# Substitutions in an antibody Fv modeled against WcvA

Target, WcvA from Gammaproteobacteria: MKYLVTGVAGFIGSQVVARLCALGHQVIGIDNLNDYYDVNLKLARLDEINPLTTFQFIEMEVLLHYLKSNNLIKLYT

Starting Fv, with heavy (HC) and light (LC) chains each numbered sequentially: VH: EVQLVESGGVLVKPGGSLKLSCAASGFTSGGGYSSWVRQTPEKRLEWVATITGSGSYIYYTDDVKGRFTVSRDNARNNLFLQMSHLRSEDTGIYYCSRQSYRSNKFFWGRGTTLTVSS VL: DIQMTQSPTSLSVSVGETVTITCRISENLVFTVAWYQQKEGKSPQLLVYAVSLLADGVPSRFSGSGSGTQYSLKINSLQSEDFGNYYCQHYQGFSLTFGGGTKVEIK

Predicted structure:
């Protein structure tokens, strides 16, 4: 299975990523990394999950491009 | 505004030691993964090592394990490659490269040339 | 360990021709493929990232595509400034993998 997980640098999100990868699922993750209380903790969590062979962290622009290319969303500006 | 500048490349005899440096500017402290990549005289690009923004994780290609050590000084935005037991196969242009945690893009320095020869 | 096989090794083409460079990956699910151009005496410059996204300032004659084990860089209507070496790149975790390179020469 393939999963999209948001907030992967968060306490719960990083554990969800680790669990899904351990079950053999592929995980694409995003996180805005904006938290004025604990951004360094979020970065530390990314360092722990980024090595997982079935996990890929992507920026929002990449996700939006993929969704747009598959006609899943329209951009309204 | 983002710049990476490598230095320290020289001619070294086989078995010798050398430390390369990479000065970064335009980056926030701890702002991503930093890598050393070398280019051989045959123009092949070869990954050497990667260190995380905090320095908590360091990965080396198998060929350099036990001979090379990566370190960083986040206060000065410097990245280092300490090399020992140099071989002729280590000859090349050494680039530092950086990827922000927020981006799938890599930034590259200008390179510094190491020659390992008798 | 991930192997990347890039082809062709070299091309000799005229201005205005369309060029396609292919990169094959030993793993079949790759999301973070990038393409670089390298001019003599300079560092690699990013052209395409995340398979098909153009880097800032890159002309629209460049495009990337692919999925699974095969990825391509296409240069439509090649210009004289496009000569140089081209490399595909993939990363997973902390390791980077590069294709062997393609030298593009302008006649």
């Amino acid at each position: 299975m393939k999963y999209l997980v948001t907030g992967v640098a968060g306490f719960i999100g990083s554990q969800v990523v680790a669990r899904l990868c351990a079950l053999g699922h592929q995980v694409i993750g995003i996180d805005n990394l904006n938290d004025y209380y604990d951004v360094n903790l979020k970065l530390a969590r990314l360092d722990e999950i980024n090595p997982l062979t079935t996990f890929q962290f992507i920026e929002m622009e990449v996700l939006l491009h993929y969704l747009k290319s598959n006609n899943l969303i329209k951009l309204y500006t | 505004e983002v710049q990476l500048v490598e230095s320290g490349g020289v001619l070294v005899k086989p078995g010798g030691s050398l430390k390369l440096s990479c000065a970064a500017s335009g980056f926030t402290s701890g702002g991503g993964y930093s890598s050393w990549v070398r280019q051989t005289p045959e123009k092949r690009l070869e990954w050497v090592a990667t260190i995380t923004g905090s320095g908590s994780y360091i990965y080396y290609t198998d060929d350099v394990k036990g001979r090379f050590t990566v370190s960083r000084d986040n206060a000065r935005n410097n990245l280092f490659l300490q090399m020992s037991h140099l071989r002729s196969e280590d000859t090349g242009i050494y680039y530092c490269s950086r990827q922000s945690y927020r981006s799938n893009k890599f930034f590259w320095g200008r390179g510094t040339t190491l020659t390992v020869s008798s | 360990d991930i192997q990347m096989t890039q082809s062709p090794t070299s091309l000799s083409v005229s201005v205005g021709e369309t060029v396609t460079i292919t990169c094959r990956i030993s793993e079949n699910l790759v999301f973070t493929v990038a393409w670089y151009q390298q001019k003599e005496g300079k560092s690699p410059q990013l052209l395409v990232y995340a398979v098909s996204l153009l880097a800032d300032g890159v002309p629209s004659r460049f495009s990337g595509s692919g999925s699974g084990t095969q990825y391509s860089l296409k240069i439509n209507s090649l210009q004289s400034e496009d000569f140089g070496n081209y490399y595909c790149q993939h990363y997973q975790g902390f390791s980077l993998t590069f294709g062997g390179g393609t030298k593009v020469e302008i006649k």

All structures and binding outcomes were computed, and none was tested experimentally.

## Mutant 1

HC Gly53Phe with LC Val30Pro and Thr32Asn left predicted binding about the same. HC Phe53 added packing against target Leu43, and the backbones of HC Phe53 and Ser54 hydrogen-bonded to target Asp47. LC Pro30 gained a backbone hydrogen bond to target Gln56, which LC Asn32 only grazed. These additions brought no net benefit, and the starting Fv remained the working design.

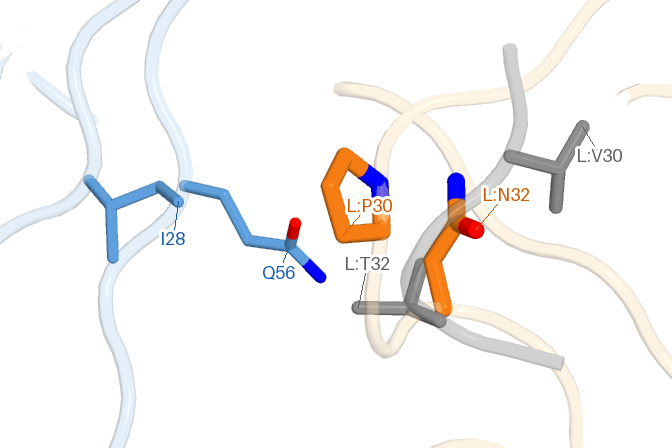
LC Val30Pro and Thr32Asn near target Ile28 and Gln56, with the old binder overlaid on the new pose (old side chains gray, new orange, target blue). Only one of the repeated predictions is pictured each time, with dashes for its possible hydrogen bonds; the description keeps to bonds found in a majority of the models.

## Mutant 2

Combining HC Tyr33Asn, Tyr101Phe and Arg102Pro with LC Phe31Leu gave a far poorer predicted binder, which was discarded. It could not be placed reliably on the target. HC Tyr101 had hydrogen-bonded to target Asp47, and HC Arg102 to target Asn32, Leu33 and Asn34. Neither replacement side chain could make such bonds, a plausible cause, although no substitution was isolated.

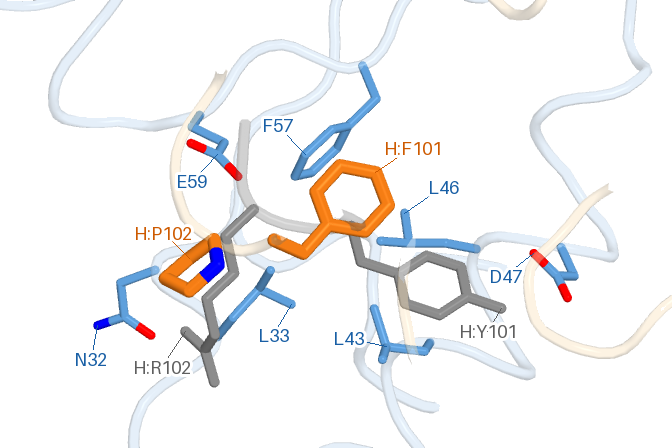
HC Tyr101Phe and Arg102Pro with target Asn32, Leu33, Leu43 and Asp47.

## Mutant 3

HC Arg102Lys and Asn104His, together with LC Tyr49Phe, were expected to help, and the mutant became the working design. In CDR-H3, Lys102 kept the hydrogen bonds to target Asn32 and Asn34, lost contact with Leu33 and formed a salt bridge with Glu59. HC His104 retained a bond to the target Glu59 backbone and spread its packing from Val62 alone to Phe57, Ile58 and Glu59 as well. These gains may have outweighed the hydrogen bond to target Glu61 lost with the LC Tyr49 hydroxyl.

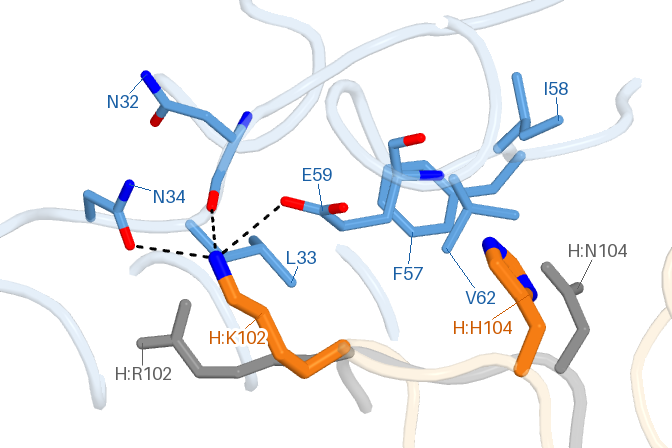
HC Arg102Lys and Asn104His with target Asn32, Asn34, Phe57, Ile58, Glu59 and Val62.

## Mutant 4

HC Lys102Ile was expected to hurt badly and was rejected. No dependable binding pose emerged. Isoleucine could supply neither the hydrogen bonds to target Asn32 and Asn34 nor the charge that paired with Glu59, suggesting that this polar site needed a long, positively charged donor.

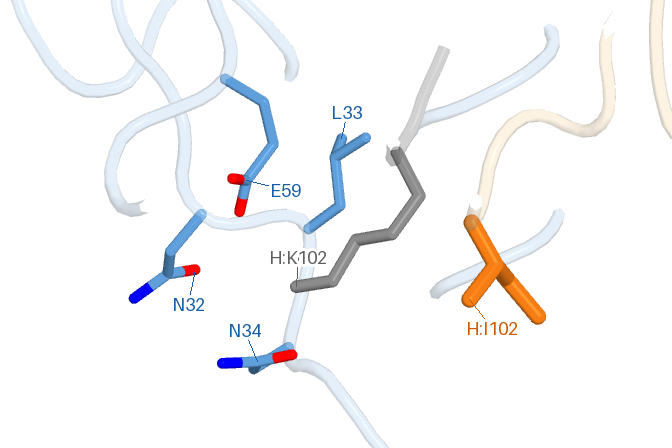
HC Lys102Ile overlaid on the earlier pose, with target Asn32, Asn34 and Glu59.

## Mutant 5

A mutant carrying HC Thr52Arg and Tyr101Lys plus LC Val30Trp and Gly93Ser was a much poorer predicted binder and was dropped. Its placement was uncertain. HC Tyr101 had packed against target Leu43, Leu46, Asp47 and Phe57, a largely hydrophobic patch probably ill suited to lysine. The other three substitutions enlarged residues already touching the target, so crowding may have contributed.

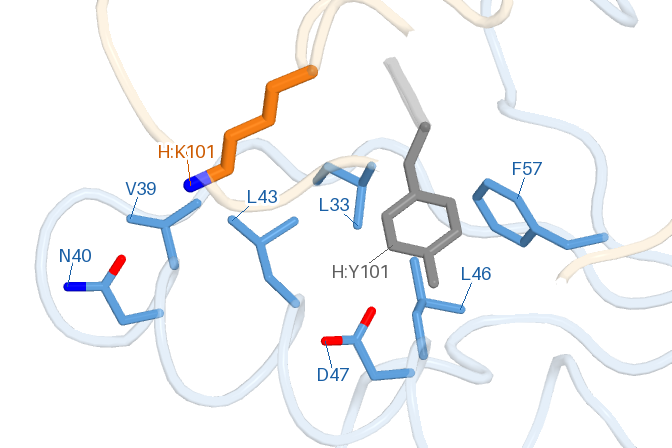
HC Tyr101Lys overlaid on the earlier pose, with target Leu43, Leu46, Asp47 and Phe57.

## Mutant 6

HC Ser29Arg sharply weakened predicted binding, leaving the working design unchanged. The mutant had no well-defined pose. The original CDR-H1 serine had only brushed target Asn40, so its contacts did not explain the large effect.

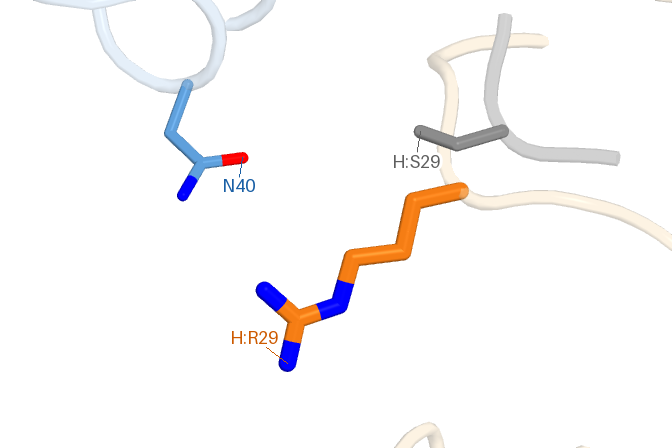
HC Ser29Arg near target Asn40.

## Mutant 7

LC Thr32Asn alone produced a better predicted binder and was carried forward. Threonine at this CDR-L1 position had scarcely reached target Gln56, whereas asparagine packed against it, perhaps because its amide extended farther. The same substitution had been part of the neutral mutant 1, indicating that its value depended on the surrounding sequence.

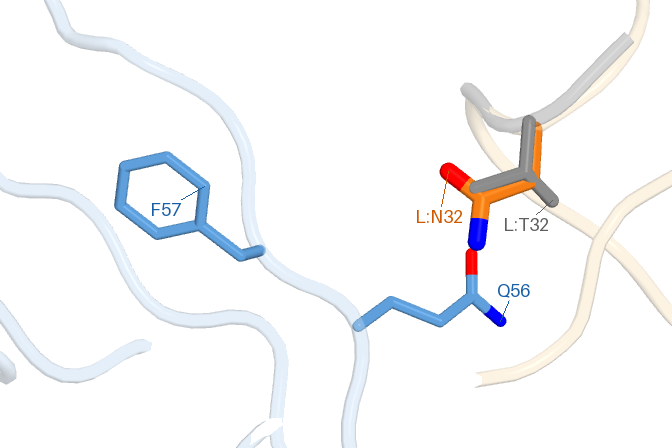
LC Thr32Asn with target Gln56 and Phe57.

## Mutant 8

HC Gly31Ala and Gly53Phe with LC Leu29Phe were expected to help, and all three entered the working design. In CDR-H2, Gly53 had made only marginal contact with target Asp47. Phenylalanine covered the helical target residues Asn40 and Leu43, while its backbone hydrogen-bonded to Asp47. HC Tyr101 also gained packing against target Leu43. The other two substituted positions stayed peripheral, making HC Phe53 the likeliest contributor, though it was not tested alone.

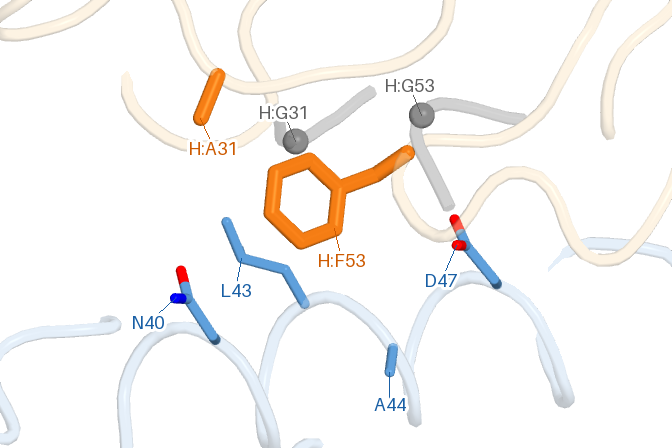
HC Gly53Phe and Gly31Ala with target Asn40, Leu43, Ala44 and Asp47.

## Mutant 9

Predicted binding improved with HC Gly30Ser and Ser34Thr plus LC Val30Pro and Gln92Lys, giving a new working design. In CDR-L3, Lys92 exchanged glutamine's hydrogen bond to the target Phe55 backbone for one to the Thr53 backbone, and also packed against Thr53. LC Pro30 preserved the backbone bond to target Gln56 but lost packing on Ile28. Target Gln56 gained packing from LC Phe29 and a hydrogen bond from LC Asn32. Neither HC position touched the target consistently, so the benefit may have come from the resettled LC loops.

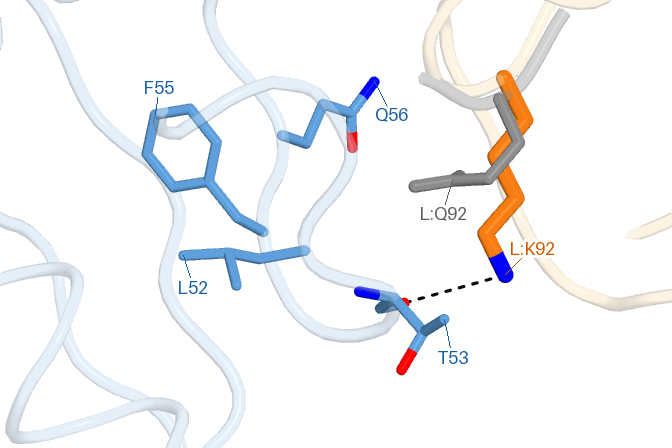
LC Gln92Lys with target Thr53, Phe55 and Gln56.

## Mutant 10

LC Phe31Trp made a far poorer predicted binder and was not kept. The complex could no longer be modeled with confidence. Phenylalanine had sat against target Ile58, Val62 and Tyr66, and the larger indole probably did not fit this hydrophobic site.

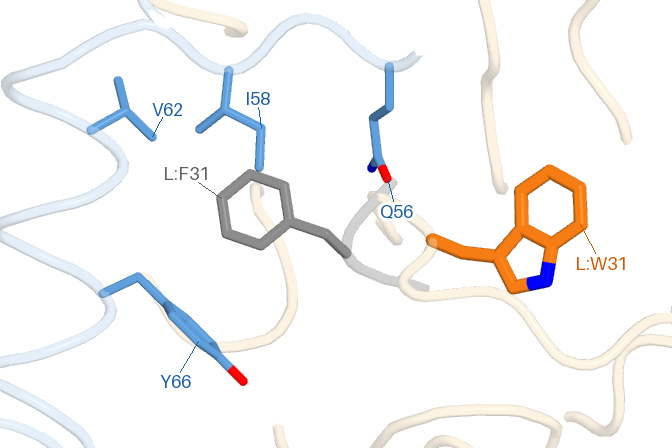
LC Phe31Trp overlaid on the earlier pose, with target Ile58, Val62 and Tyr66.

## Mutant 11

HC Phe53Gln and Tyr57Arg with LC Gly93Arg were expected to hurt substantially and were discarded. HC Arg57 formed a salt bridge with target Glu48, but HC Gln53 lost the contacts with target Asn40 and Asp47. LC Arg93 packed on target Thr53 and lacked glycine's backbone bond to Asn50. The salt bridge between HC Lys102 and target Glu59 also disappeared, so the new charge pair apparently could not offset the wider disruption.

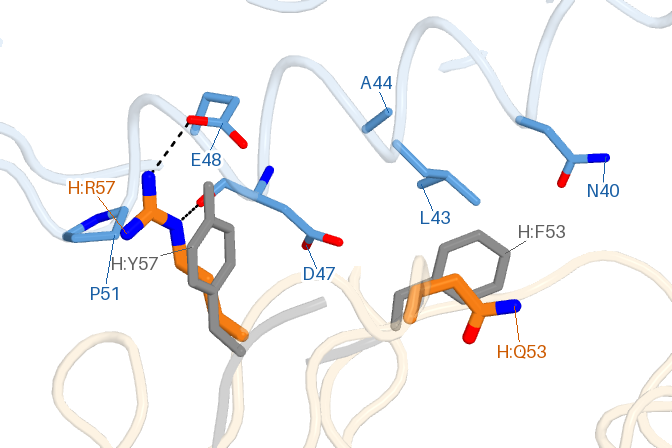
HC Phe53Gln and Tyr57Arg with target Asn40, Leu43, Asp47, Glu48 and Pro51.

## Mutant 12

With HC Ser54Gln, HC His104Tyr and LC Ala50Val, predicted binding fell steeply, and the working design stood. HC Tyr104 held none of histidine's target contacts. HC Gln54 gave up serine's hydrogen bonds to target Asp47, and neighboring HC Phe53 lost its hold on the same helix. LC Val50 packed against target Val62 and Tyr66, but the larger residues together seemed to unseat two HC loops.

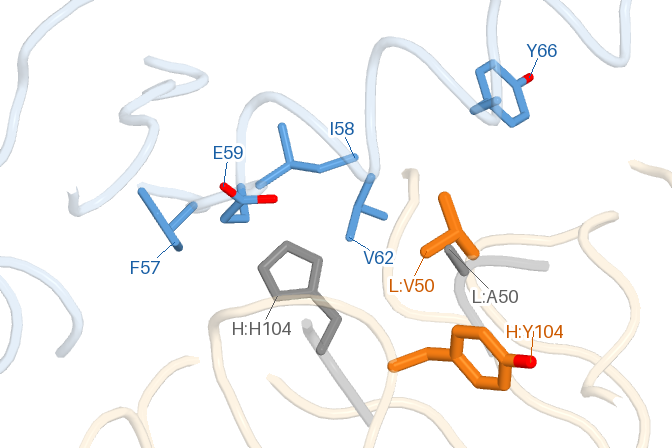
HC His104Tyr and LC Ala50Val with target Phe57, Ile58, Glu59, Val62 and Tyr66.

## Mutant 13

LC Ser95Arg was expected to hurt and was set aside. Neither residue made lasting contact with the target. LC Gly93 lost its backbone bond to target Asn50, and LC Phe31 shifted from target Val62 to Leu63, suggesting an indirect effect on the LC loops.

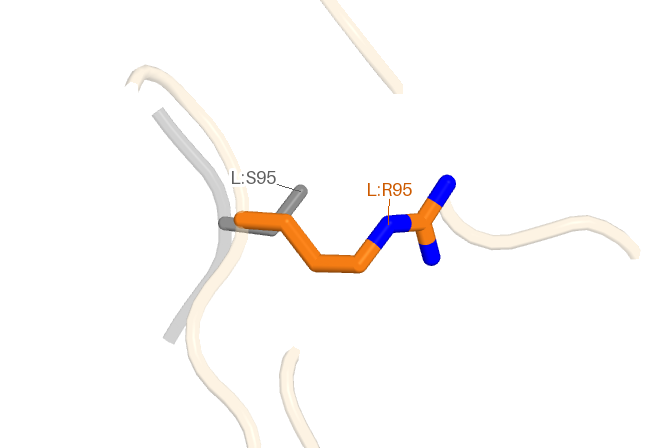
LC Ser95Arg, with no target residue close enough to be drawn.

## Mutant 14

HC Tyr59Asp with LC Phe31Leu and Leu53Tyr yielded a much poorer predicted binder that was not retained. LC Leu31 kept target Ile58 and Tyr66 but no longer reached Val62, while LC Tyr53 traded target Tyr66 for Val62. HC Asp59 lost tyrosine's faint contact with target Pro51. HC Phe53 also lost all its target contacts, so the combination may have shifted the whole pose.

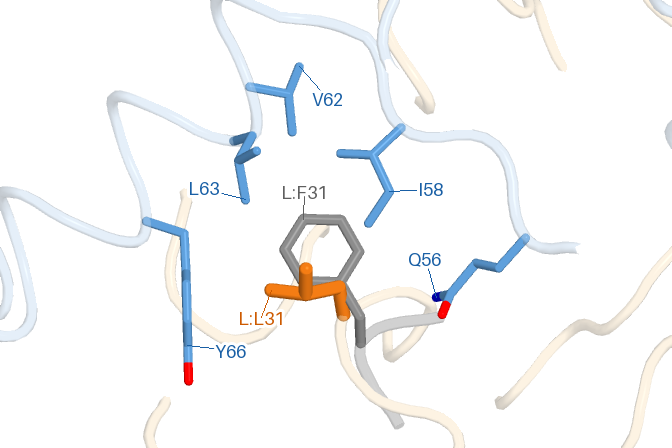
LC Phe31Leu with target Ile58, Val62, Leu63 and Tyr66.

## Mutant 15

HC Phe53Arg, Ser54Asp and His104Gln with LC Lys92Pro were expected to hurt severely and were rejected. HC Asp54 put a negative charge beside target Asp47, probably replacing serine's hydrogen bonds with repulsion. HC Arg53 still touched target Asn40 and Leu43 but lost its bond to Asp47, and LC Pro92 lost the contacts with target Thr53. HC Gln104 preserved histidine's contacts in this model.

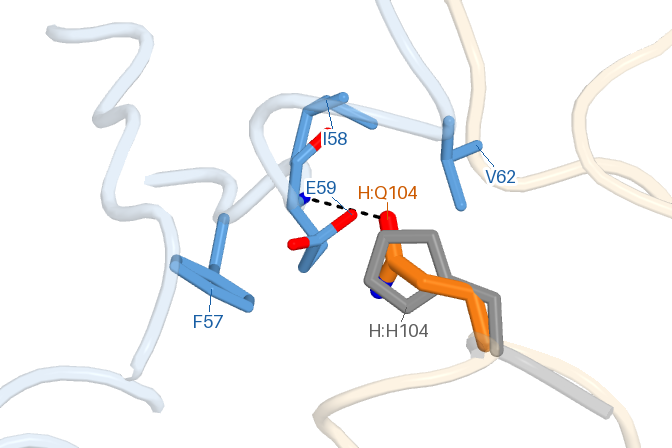
HC His104Gln with target Phe57, Ile58, Glu59 and Val62.

## Mutant 16

On its own, HC His104Gln was a poorer predicted binder and was not adopted. Glutamine kept the hydrogen bond to the target Glu59 backbone and the packing on Glu59 and Val62, but here it lost Phe57 and Ile58. The flat histidine ring probably covered this strand more consistently than a flexible amide.

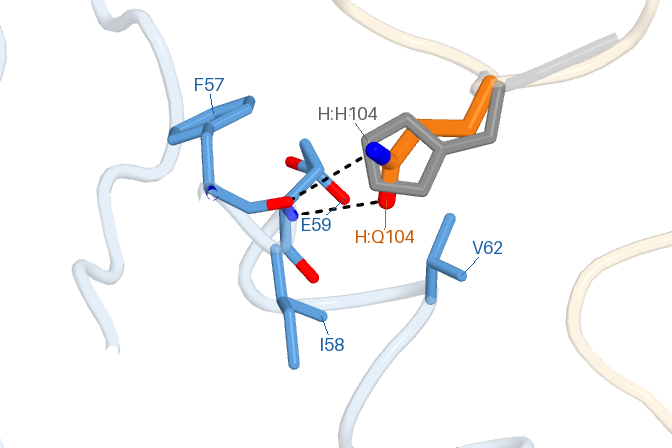
HC His104Gln on its own, with target Phe57, Ile58, Glu59 and Val62.

## Final design and target preferences

Mutant 9 was the best design overall, a far better predicted binder than the starting Fv, with a confidently modeled interface.

Final sequence: VH: EVQLVESGGVLVKPGGSLKLSCAASGFTSSAGYTSWVRQTPEKRLEWVATITFSGSYIYYTDDVKGRFTVSRDNARNNLFLQMSHLRSEDTGIYYCSRQSYKSHKFFWGRGTTLTVSS VL: DIQMTQSPTSLSVSVGETVTITCRISENFPFNVAWYQQKEGKSPQLLVFAVSLLADGVPSRFSGSGSGTQYSLKINSLQSEDFGNYYCQHYKGFSLTFGGGTKVEIK

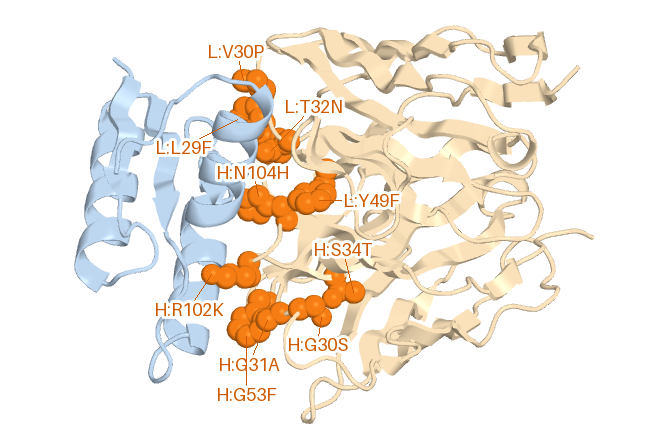
The final complex, with the target pale blue, the binder pale orange and side chains differing from the start shown as orange spheres.

The predictions favored lysine at HC 102, bonding to target Asn32, Asn34 and Glu59, and histidine at HC 104, covering target Phe57 through Glu59 and Val62. At LC 31 they favored phenylalanine against target Ile58, Val62 and Tyr66, and at LC 32 asparagine beside target Gln56. With support only from combined substitutions, they also favored aromatic residues at HC 53 and 101 against target Leu43, a small hydrogen-bonding residue at HC 54 beside target Asp47, and lysine at LC 92 against target Thr53.

The models argued against a hydrophobic residue at HC 102, glutamine at HC 104, tryptophan at LC 31 and, less certainly, a negative charge next to target Asp47. They also disfavored arginine at HC 29 and LC 95, even though the original serines made little or no target contact.